# Mutational analysis of a minibinder against a TonB C-terminal domain protein

The target is a TonB C-terminal domain-containing protein from Flavobacteriales. The site spans helices and adjoining loops, where arginines and lysines lie alongside tyrosines and a leucine.

Target sequence: MAVFLLNKNTQMKQFYLMLFFGLASVGINAQEIDRFPIYPGCERYMKDNQKLNGCLQERLATDLKLYTKDDSKKNAEAKPELVKISFVIDQKGVMKDFELIESESDVASKKLLKRLDELVKYNEKRNRKIEPASYRKRSVQFKVTYLGIQNV

Starting binder, 90 residues: DKEKKIKKILKLRDEALDIVEKNFSKGPYAKVAKEIKKHLKKIKKEKSAKEIDKSLDKIQKLIDKNLGDLDSKELNKLKKLIFKIDFELD

This is the structural model for those sequences.
């Protein structure tokens, strides 16, 4: 959507390209992005956006189990519950603006959001940064939808 | 109790050393494993919290940079042990 001013009119596009290679559009979604974010451990997929997204989803799920205080896996009565959230990876590679889309329970959603907060703090402490999405060699924001399984 | 905390940290360090020695010291990750073991061995009773923190930082960076594409139970156990040491340090 935000790239509309550059792509809808070919003559205007040529004119802008000559004068403003520095312009970035905040809020560019995945359709207007050259390279998706590179989550830590996904660097070998840097030329394949679909693999970058798949790797991000898998690594995030693993990191949420490893880099948090909560270990409910040891509760034999825990049941898997689905939680769907969105968040933004900003131009500095920081996950923020977590929003609940839907959840099978309040307990599952609160648990996932708490684990995300803990992971963000651990990443900051250990300087683990996501390489932000890029458009025309500039770092741009990128919205992620994440479907998580929480054992509650 | 500071003495119980460091005792637990050293136990976790020894578990991490064992995992690295048994699972990564031969094969394609042997050089990285040697570096990880070097920094794990620097975690000692006489080290300050800041010095231990620095060792953990180097270990986490070695894992992320060199073992990041590996998805194994043994690596995940190592990562969890490093996180547990980090948590005890706080």
């Amino acid at each position: 959507m935000a790239v509309f001013l550059l792509n809808k009119n070919t003559q205007m596009k040529q004119f802008y390209l000559m004068l403003f290679f520095g312009l970035a559009s905040v809020g560019i979604n995945a359709q207007e992005i050259d390279r998706f974010p590179i989550y830590p451990g996904c660097e070998r997929y840097m030329k394949d956006n679909q693999k970058l997204n798949g790797c991000l989803q898998e690594r995030l799920a693993t990191d949420l189990k490893l880099y948090t205080k909560d270990d409910s896996k040891k509760n034999a009565e825990a049941k898997p519950e689905l939680v769907k959230i969105s968040f933004v990876i900003d131009q500095k590679g920081v996950m923020k603006d977590f929003e609940l889309i839907e959840s099978e329970s309040d307990v599952a959603s609160k648990k996932l959001l708490k684990r995300l907060d803990e992971l963000v703090k651990y990443n900051e402490k250990r300087n683990r940064k996501i390489e932000p999405a890029s458009y025309r060699k500039r770092s741009v924001q990128f919205k992620v939808t994440y479907l998580g399984i929480q054992n509650v | 109790d500071k003495e119980k905390k460091i005792k637990k940290i050293l136990k976790l360090r020894d578990e991490a050393l064992d995992i690295v020695e048994k699972n990564f010291s031969k094969g394609p990750y042997a050089k990285v494993a040697k570096e990880i073991k070097k920094h794990l061995k620097k975690i000692k009773k006489e080290k300050s919290a800041k010095e231990i923190d620095k060792s953990l930082d180097k270990i986490q960076k070695l894992i992320d940079k060199n073992l990041g594409d590996l998805d194994s139970k043994e690596l995940n156990k190592l990562k969890k042990l490093i996180f547990k040491i980090d948590f005890e340090l706080d």

Binder helix 3 faces target Tyr122, Arg126 and Arg128, and the following loop meets Arg59. Helix 4 runs along target Lys65 to Lys69 and reaches Tyr122, Lys125 and Arg126.

Structures and outcomes are computed, not measured, with each effect inferred from how a model scores the interface. Every mutant is built from and compared with the best design so far, called the working design.

## 1. F83N

Binder Phe83, on helix 4, rests against target Tyr67, Thr68, Lys69 and Tyr122. Changing it to asparagine is computed to be strongly unfavorable. No reliable pose emerges, probably because a small amide cannot cover the surface that the ring does.

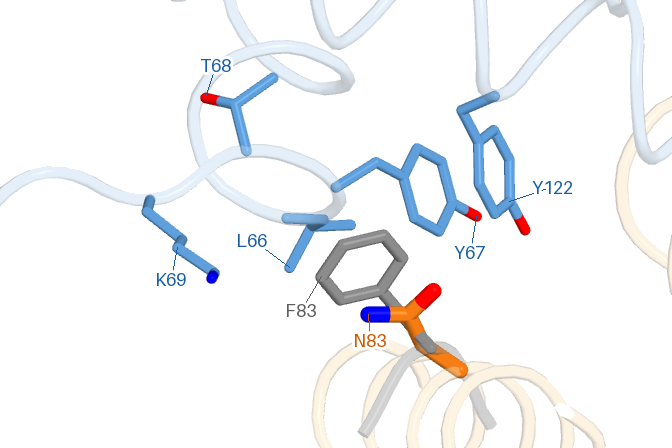
F83N is shown with the old side chain in gray, the new one in orange, and target Leu66, Tyr67, Thr68, Lys69 and Tyr122 in blue. Each close-up shows one of several predicted models, with close polar atoms joined by dashes; the text follows the consensus of the predictions, so the two can differ.

## 2. D53E+Q60M+D64I+G68Q

Binder Asp53 and Asp64 form salt bridges with target Arg126 and Arg128, respectively. Gln60 hydrogen-bonds to target Tyr122, and the Gly68 backbone to Arg59. The mutant ranks far worse and cannot be placed with confidence. Hydrophobic residues at 60 and 64 may suit these polar partners poorly, though no mutation is isolated.

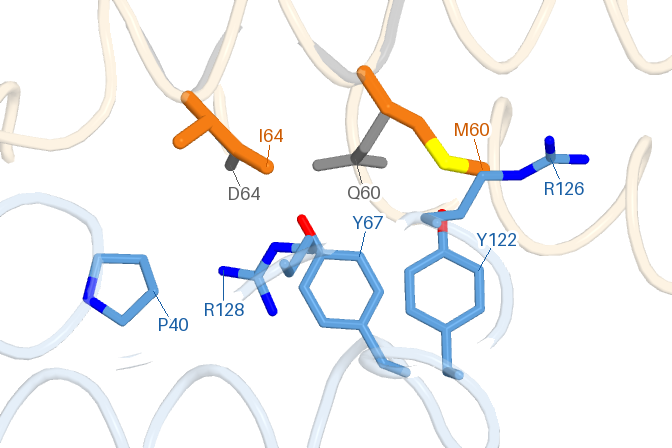
Q60M and D64I are overlaid on the working design's pose near target Tyr122, Arg126 and Arg128.

## 3. L56Y+D69Q+K80V+D90Y

Binder Leu56 grazes target Arg126, and the Asp69 backbone hydrogen-bonds to Arg59. Lys80 bonds to the backbone of target Lys65, Leu66 and Thr68, while Asp90 pairs with Lys125. The predicted effect is strongly negative, and the pose is uncertain. Valine cannot supply lysine's side-chain hydrogen bonds, which is one possible cause.

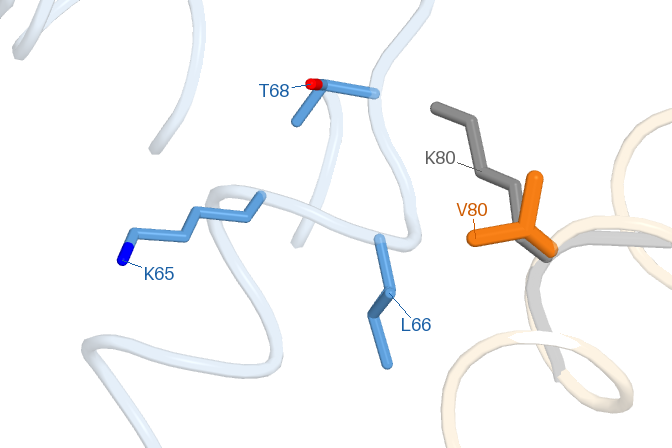
K80V is superimposed on the working design's pose beside target Lys65, Leu66 and Thr68.

## 4. N76H+K79E+D86E+F87V

On binder helix 4, Asn76 and Lys79 touch target Leu66, Asp86 bridges to Lys125 and Arg126, and Phe87 leans on Lys69. This combination is far inferior by the score. No dependable complex results, perhaps because packing changes at several points along the helix.

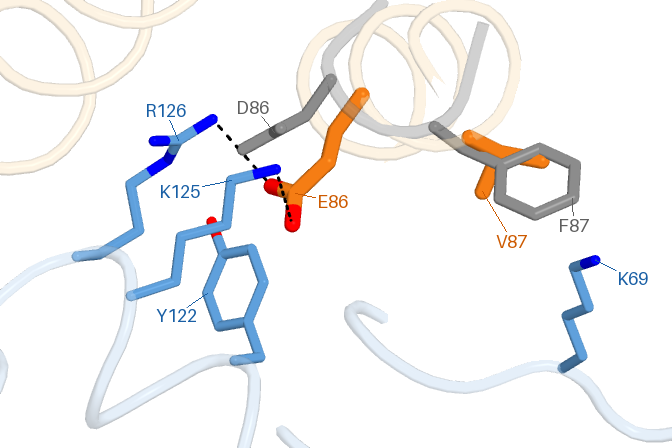
D86E and F87V appear with target Lys69, Tyr122, Lys125 and Arg126.

## 5. L56K+Q60R+L70Y+D90N

Binder Leu56 and Leu70 brush target Arg126 and Arg59, respectively. Gln60 sits among target Tyr122, Arg126 and Arg128, and Asp90 pairs with Lys125. Together the mutations rank much worse, leaving the pose unresolved. Adding two positive charges and removing an acid plausibly creates repulsion from this basic site.

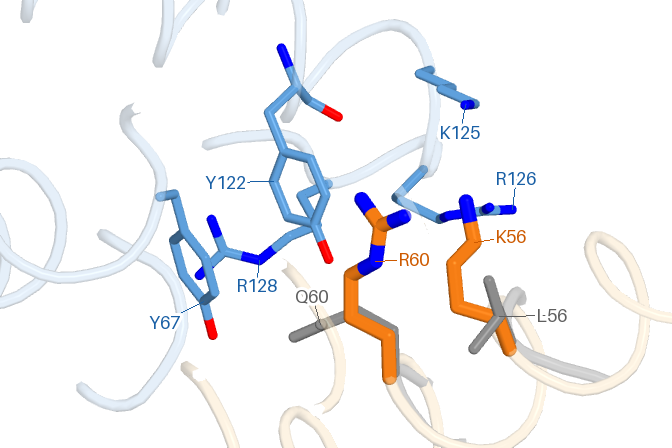
Q60R and L56K are laid onto the working design's pose near target Tyr122, Arg126 and Arg128.

## 6. D86S

Binder Asp86, on helix 4, lies against target Tyr122 and forms salt bridges with Lys125 and Arg126. Serine here is computed to be favorable, and the mutant becomes the working design.

Ser86 keeps the Tyr122 contact and hydrogen-bonds to Arg126. Binder Leu56 now packs against Arg126, while Asp53 loses its backbone bond to that residue and Gln60 loses its packing with Tyr122 and Arg126. A smaller side chain may let the helices settle differently, but the contacts do not clearly explain the gain.

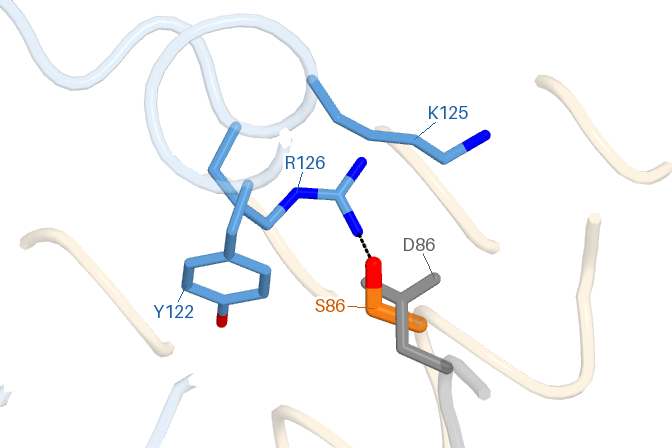
D86S is shown with target Tyr122, Lys125 and Arg126.

## 7. D53Q+G68S+I85L+F87R

Binder Asp53 pairs with target Lys125 and Arg126, the Gly68 backbone bonds to Arg59, and Phe87 contacts Lys69. Binder Ile85 has no consistent partner. The result is far inferior by the score, with no trustworthy pose. Losing an acid and placing arginine near target Lys69 may both worsen the charge match.

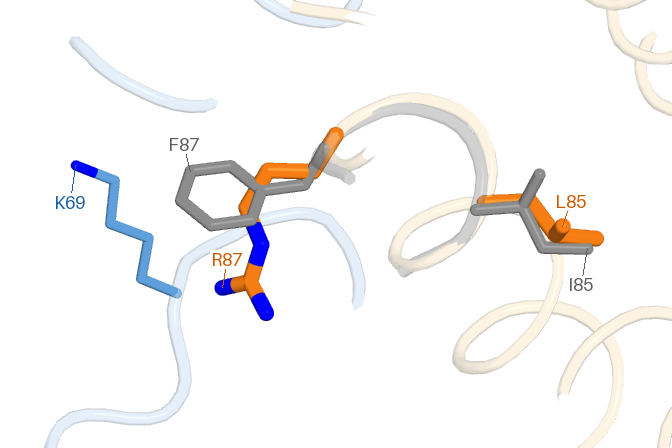
F87R and I85L are overlaid on the working design's pose, with target Lys69 drawn.

## 8. D57E

Binder Asp57, on helix 3, forms a salt bridge with target Arg126. Lengthening it to glutamate has a negative predicted effect. Glu57 still touches Arg126, but the bridge is gone. Since the charge is unchanged, the extra methylene probably puts the carboxylate out of position.

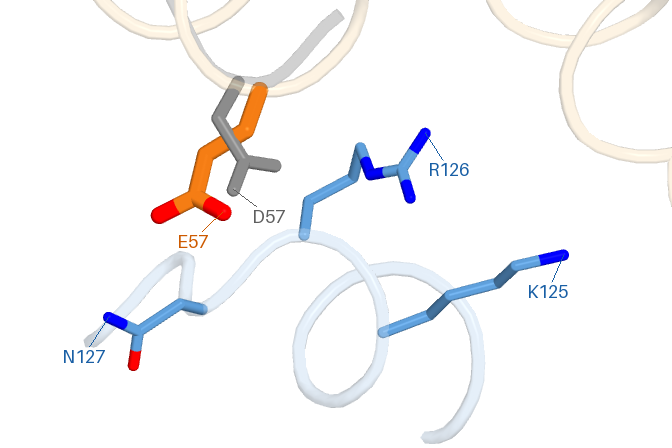
D57E appears beside target Lys125, Arg126 and Asn127.

## 9. K79M+K80R+F83L+D90G

Binder Lys79 rests on target Leu66 and Tyr67, and Lys80 bonds to the backbone of Leu66 and Thr68. Phe83 covers target Tyr67 to Lys69 and Tyr122, while Asp90 pairs with Lys125. The set is computed to be highly unfavorable and yields no convincing pose. Loss of the ring or of the terminal acidic side chain could be responsible.

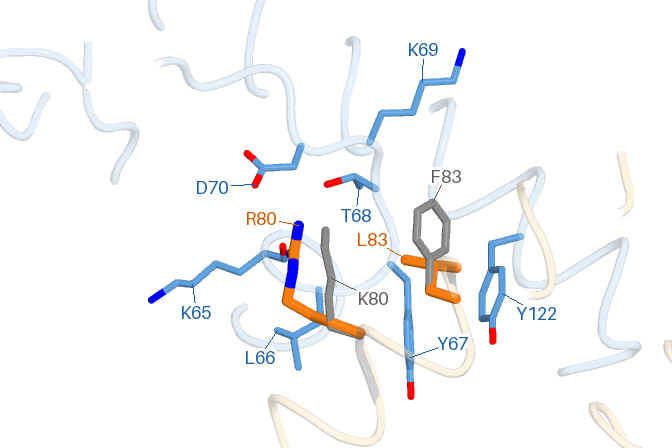
F83L and K80R are superimposed on the working design's pose beside target Lys65 to Asp70 and Tyr122.

## 10. D57N+Q60E+S86D+F87D

Binder Asp57 and Ser86 engage target Arg126, Gln60 hydrogen-bonds to Tyr67 and Tyr122, and Phe87 touches Lys69. This mutant ranks worse.

Asp86 regains its bridges to target Lys125 and Arg126, and Asp87 adds one to Lys69. However, Asn57 only skims Arg126, and Glu60 bonds to Tyr122 but not Tyr67. The losses on helix 3 may outweigh the new charge pairs.

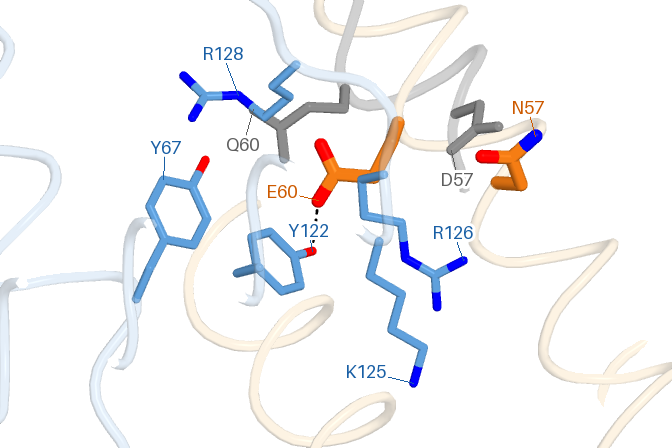
Q60E and D57N are shown with target Tyr67, Tyr122, Arg126 and Arg128.

## 11. D53S+Q60E+K80R+F83Y

Binder Asp53 bridges to target Lys125 and Arg126, and Gln60 bonds to Tyr67 and Tyr122. Lys80 bonds to the target backbone at Leu66 and Thr68, and Phe83 lies against Tyr67 to Lys69 and Tyr122. The predicted effect is positive, so all four mutations join D86S in the working design.

Ser53 hydrogen-bonds to target Arg126, while Glu60 keeps both tyrosine bonds and adds a salt bridge to Arg128. Arg80 preserves the backbone bonds, and Tyr83 retains most of the ring packing while bonding to the Lys69 backbone. The added polar contacts may explain the gain, but no single mutation can be credited.

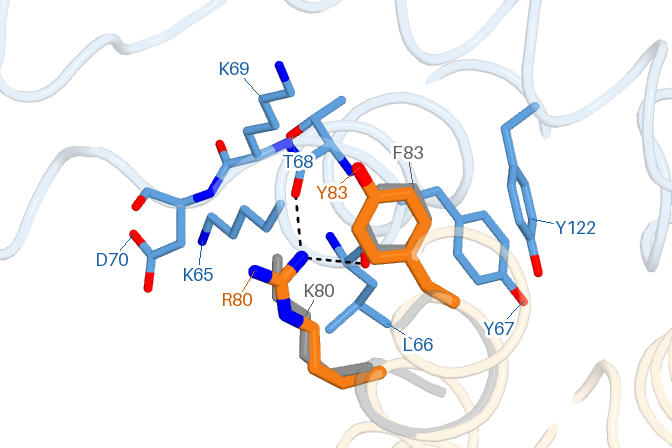
F83Y and K80R appear with target Lys65 to Asp70 and Tyr122.

## 12. D57R+D64E+G68R+D90E

Binder Asp57 pairs with target Arg126, Asp64 with Arg59 and Arg128, and Asp90 with Lys125. The Gly68 backbone bonds to target Arg59. By the score, the mutant is greatly inferior, and its placement is uncertain. Both new arginines would face target arginines, making repulsion a likely contributor.

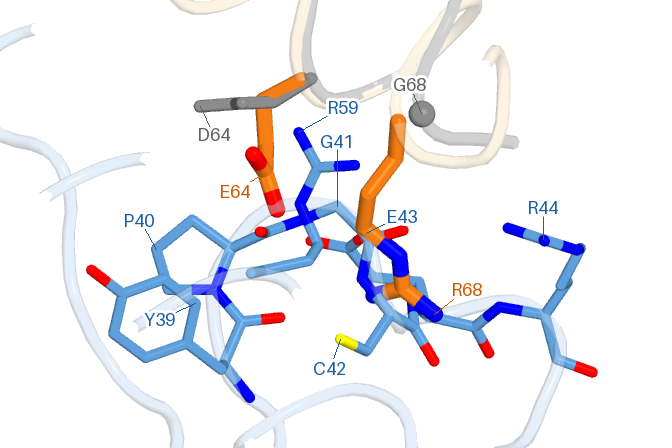
D64E and G68R are laid onto the working design's pose near target Tyr39 to Arg44 and Arg59.

## 13. D57W+D64I+G68Q+Y83E

Binder Asp57, Asp64 and Gly68 between them engage target Arg59, Arg126 and Arg128, while Tyr83 rests on Tyr67, Thr68 and Tyr122. Replacing all four is computed to be very unfavorable.

The binder adopts a different pose, with Trp57 and Ile64 on a patch that includes target Leu82 and Leu147. Gln68 and Glu83 find no stable partners. The mutations probably remove anchors for the original site while offering hydrophobic surface to another.

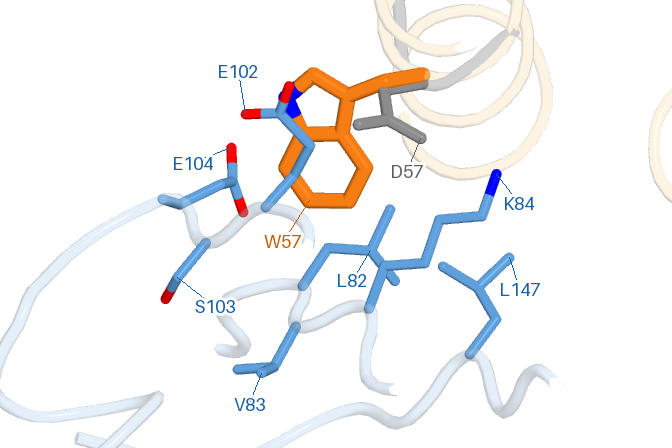
D57W is shown with target Leu82 to Lys84, Glu102 to Glu104 and Leu147, the earlier binder overlaid on the mutant's pose.

## 14. L56P+E60Q+R80F+S86V

Binder Leu56 and Ser86 contact target Arg126, Glu60 bonds to Tyr67, Tyr122 and Arg128, and Arg80 holds the backbone of Leu66 and Thr68. The mutant ranks far worse, with no well-defined pose. Proline may distort helix 3, and the other mutations remove a charge or hydrogen-bonding groups.

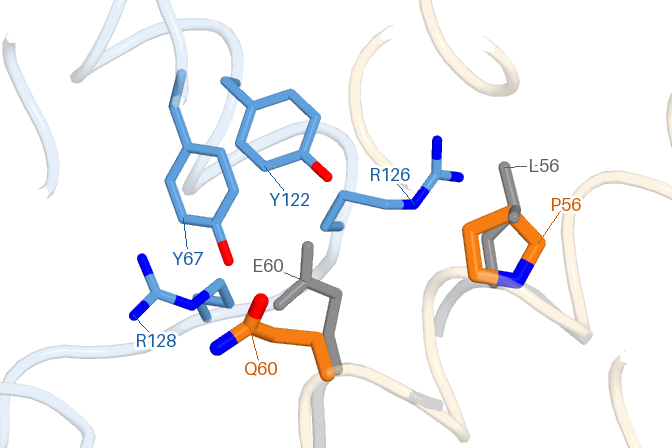
E60Q and L56P are overlaid on the working design's pose near target Tyr67, Tyr122, Arg126 and Arg128.

## 15. Y83I

Binder Tyr83 lies against target Tyr67, Thr68 and Tyr122 and hydrogen-bonds to the Lys69 backbone. With isoleucine, the predicted effect is large and negative.

Ile83 touches target Leu66, Tyr67 and Tyr122 but lacks the hydrogen bond. Binder Glu60 also loses its Tyr67 bond and Arg128 bridge, and new contacts from Ser53, Ser86 and Phe87 do not compensate. Together with F83N, this suggests that the position needs an aromatic ring and that hydrophobicity alone is insufficient.

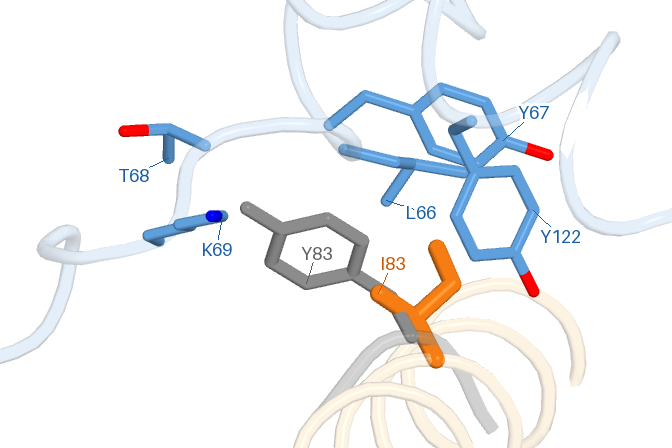
Y83I appears with target Leu66 to Lys69 and Tyr122.

## 16. S53R+D57N+N76D+S86D

Binder Ser53 and Ser86 hydrogen-bond to target Arg126, Asp57 forms a salt bridge with it, and Asn76 touches Leu66. The combination is computed to be strongly unfavorable.

Arg53 scarcely reaches target Arg126, and Asn57 trades the bridge for a hydrogen bond. Asp76 still touches Leu66, Asp86 bridges to Lys125 and Arg126, and binder Glu60 loses packing with Arg128. As in mutant 10, a poorer match between helix 3 and Arg126 may contribute, as may the loss of Ser86.

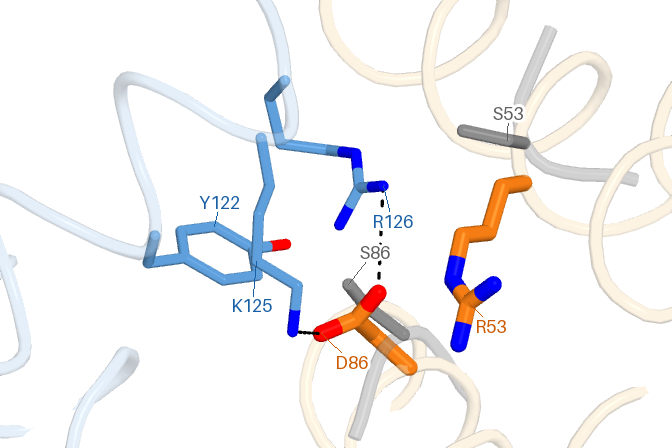
S86D and S53R are shown with target Tyr122, Lys125 and Arg126.

## Final design and site preferences

The best design is mutant 11, which carries D53S+Q60E+K80R+F83Y+D86S. It ranks far better than the starting binder, and its interface is predicted with confidence.

Final sequence: DKEKKIKKILKLRDEALDIVEKNFSKGPYAKVAKEIKKHLKKIKKEKSAKEISKSLDKIEKLIDKNLGDLDSKELNKLKRLIYKISFELD

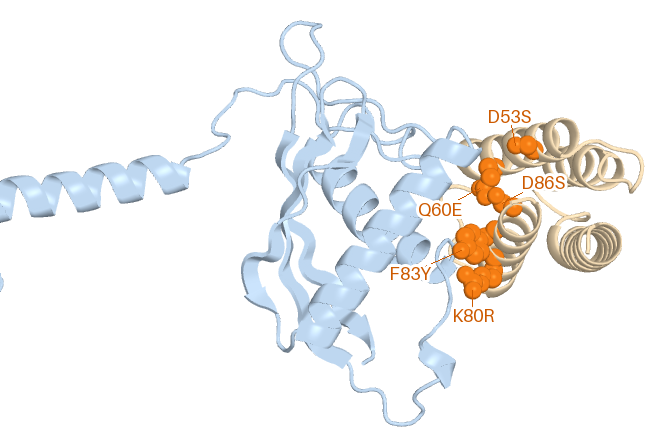
The final complex shows the target in pale blue and the binder in pale orange, with side chains that differ from the start as orange spheres.

On binder helix 4, the predictions favor an aromatic residue at 83, set against target Tyr67, Thr68 and Tyr122. They also prefer serine to aspartate at 86 and, on helix 3, aspartate to glutamate at 57, both facing target Arg126. Single mutations support these three preferences.

The rest is inferred from contacts and combined mutations. The favored binder presents Glu60 to the target's two tyrosines and Arg128, Asp64 to Arg59 and Arg128, and Asp90 to Lys125. Binder Ser53 and Leu56 add a hydrogen bond and packing at target Arg126, while a long donor at 80, arginine or lysine, reaches the target backbone.

The predictions disfavor losing the ring at 83, as well as combinations that bring new positive charges toward the target's arginines, replace polar anchors with hydrophobic residues, or put proline in helix 3. Although the site is basic, extra salt bridges do not ensure a better rank, and an acid appears to help only where its position and reach suit its partner.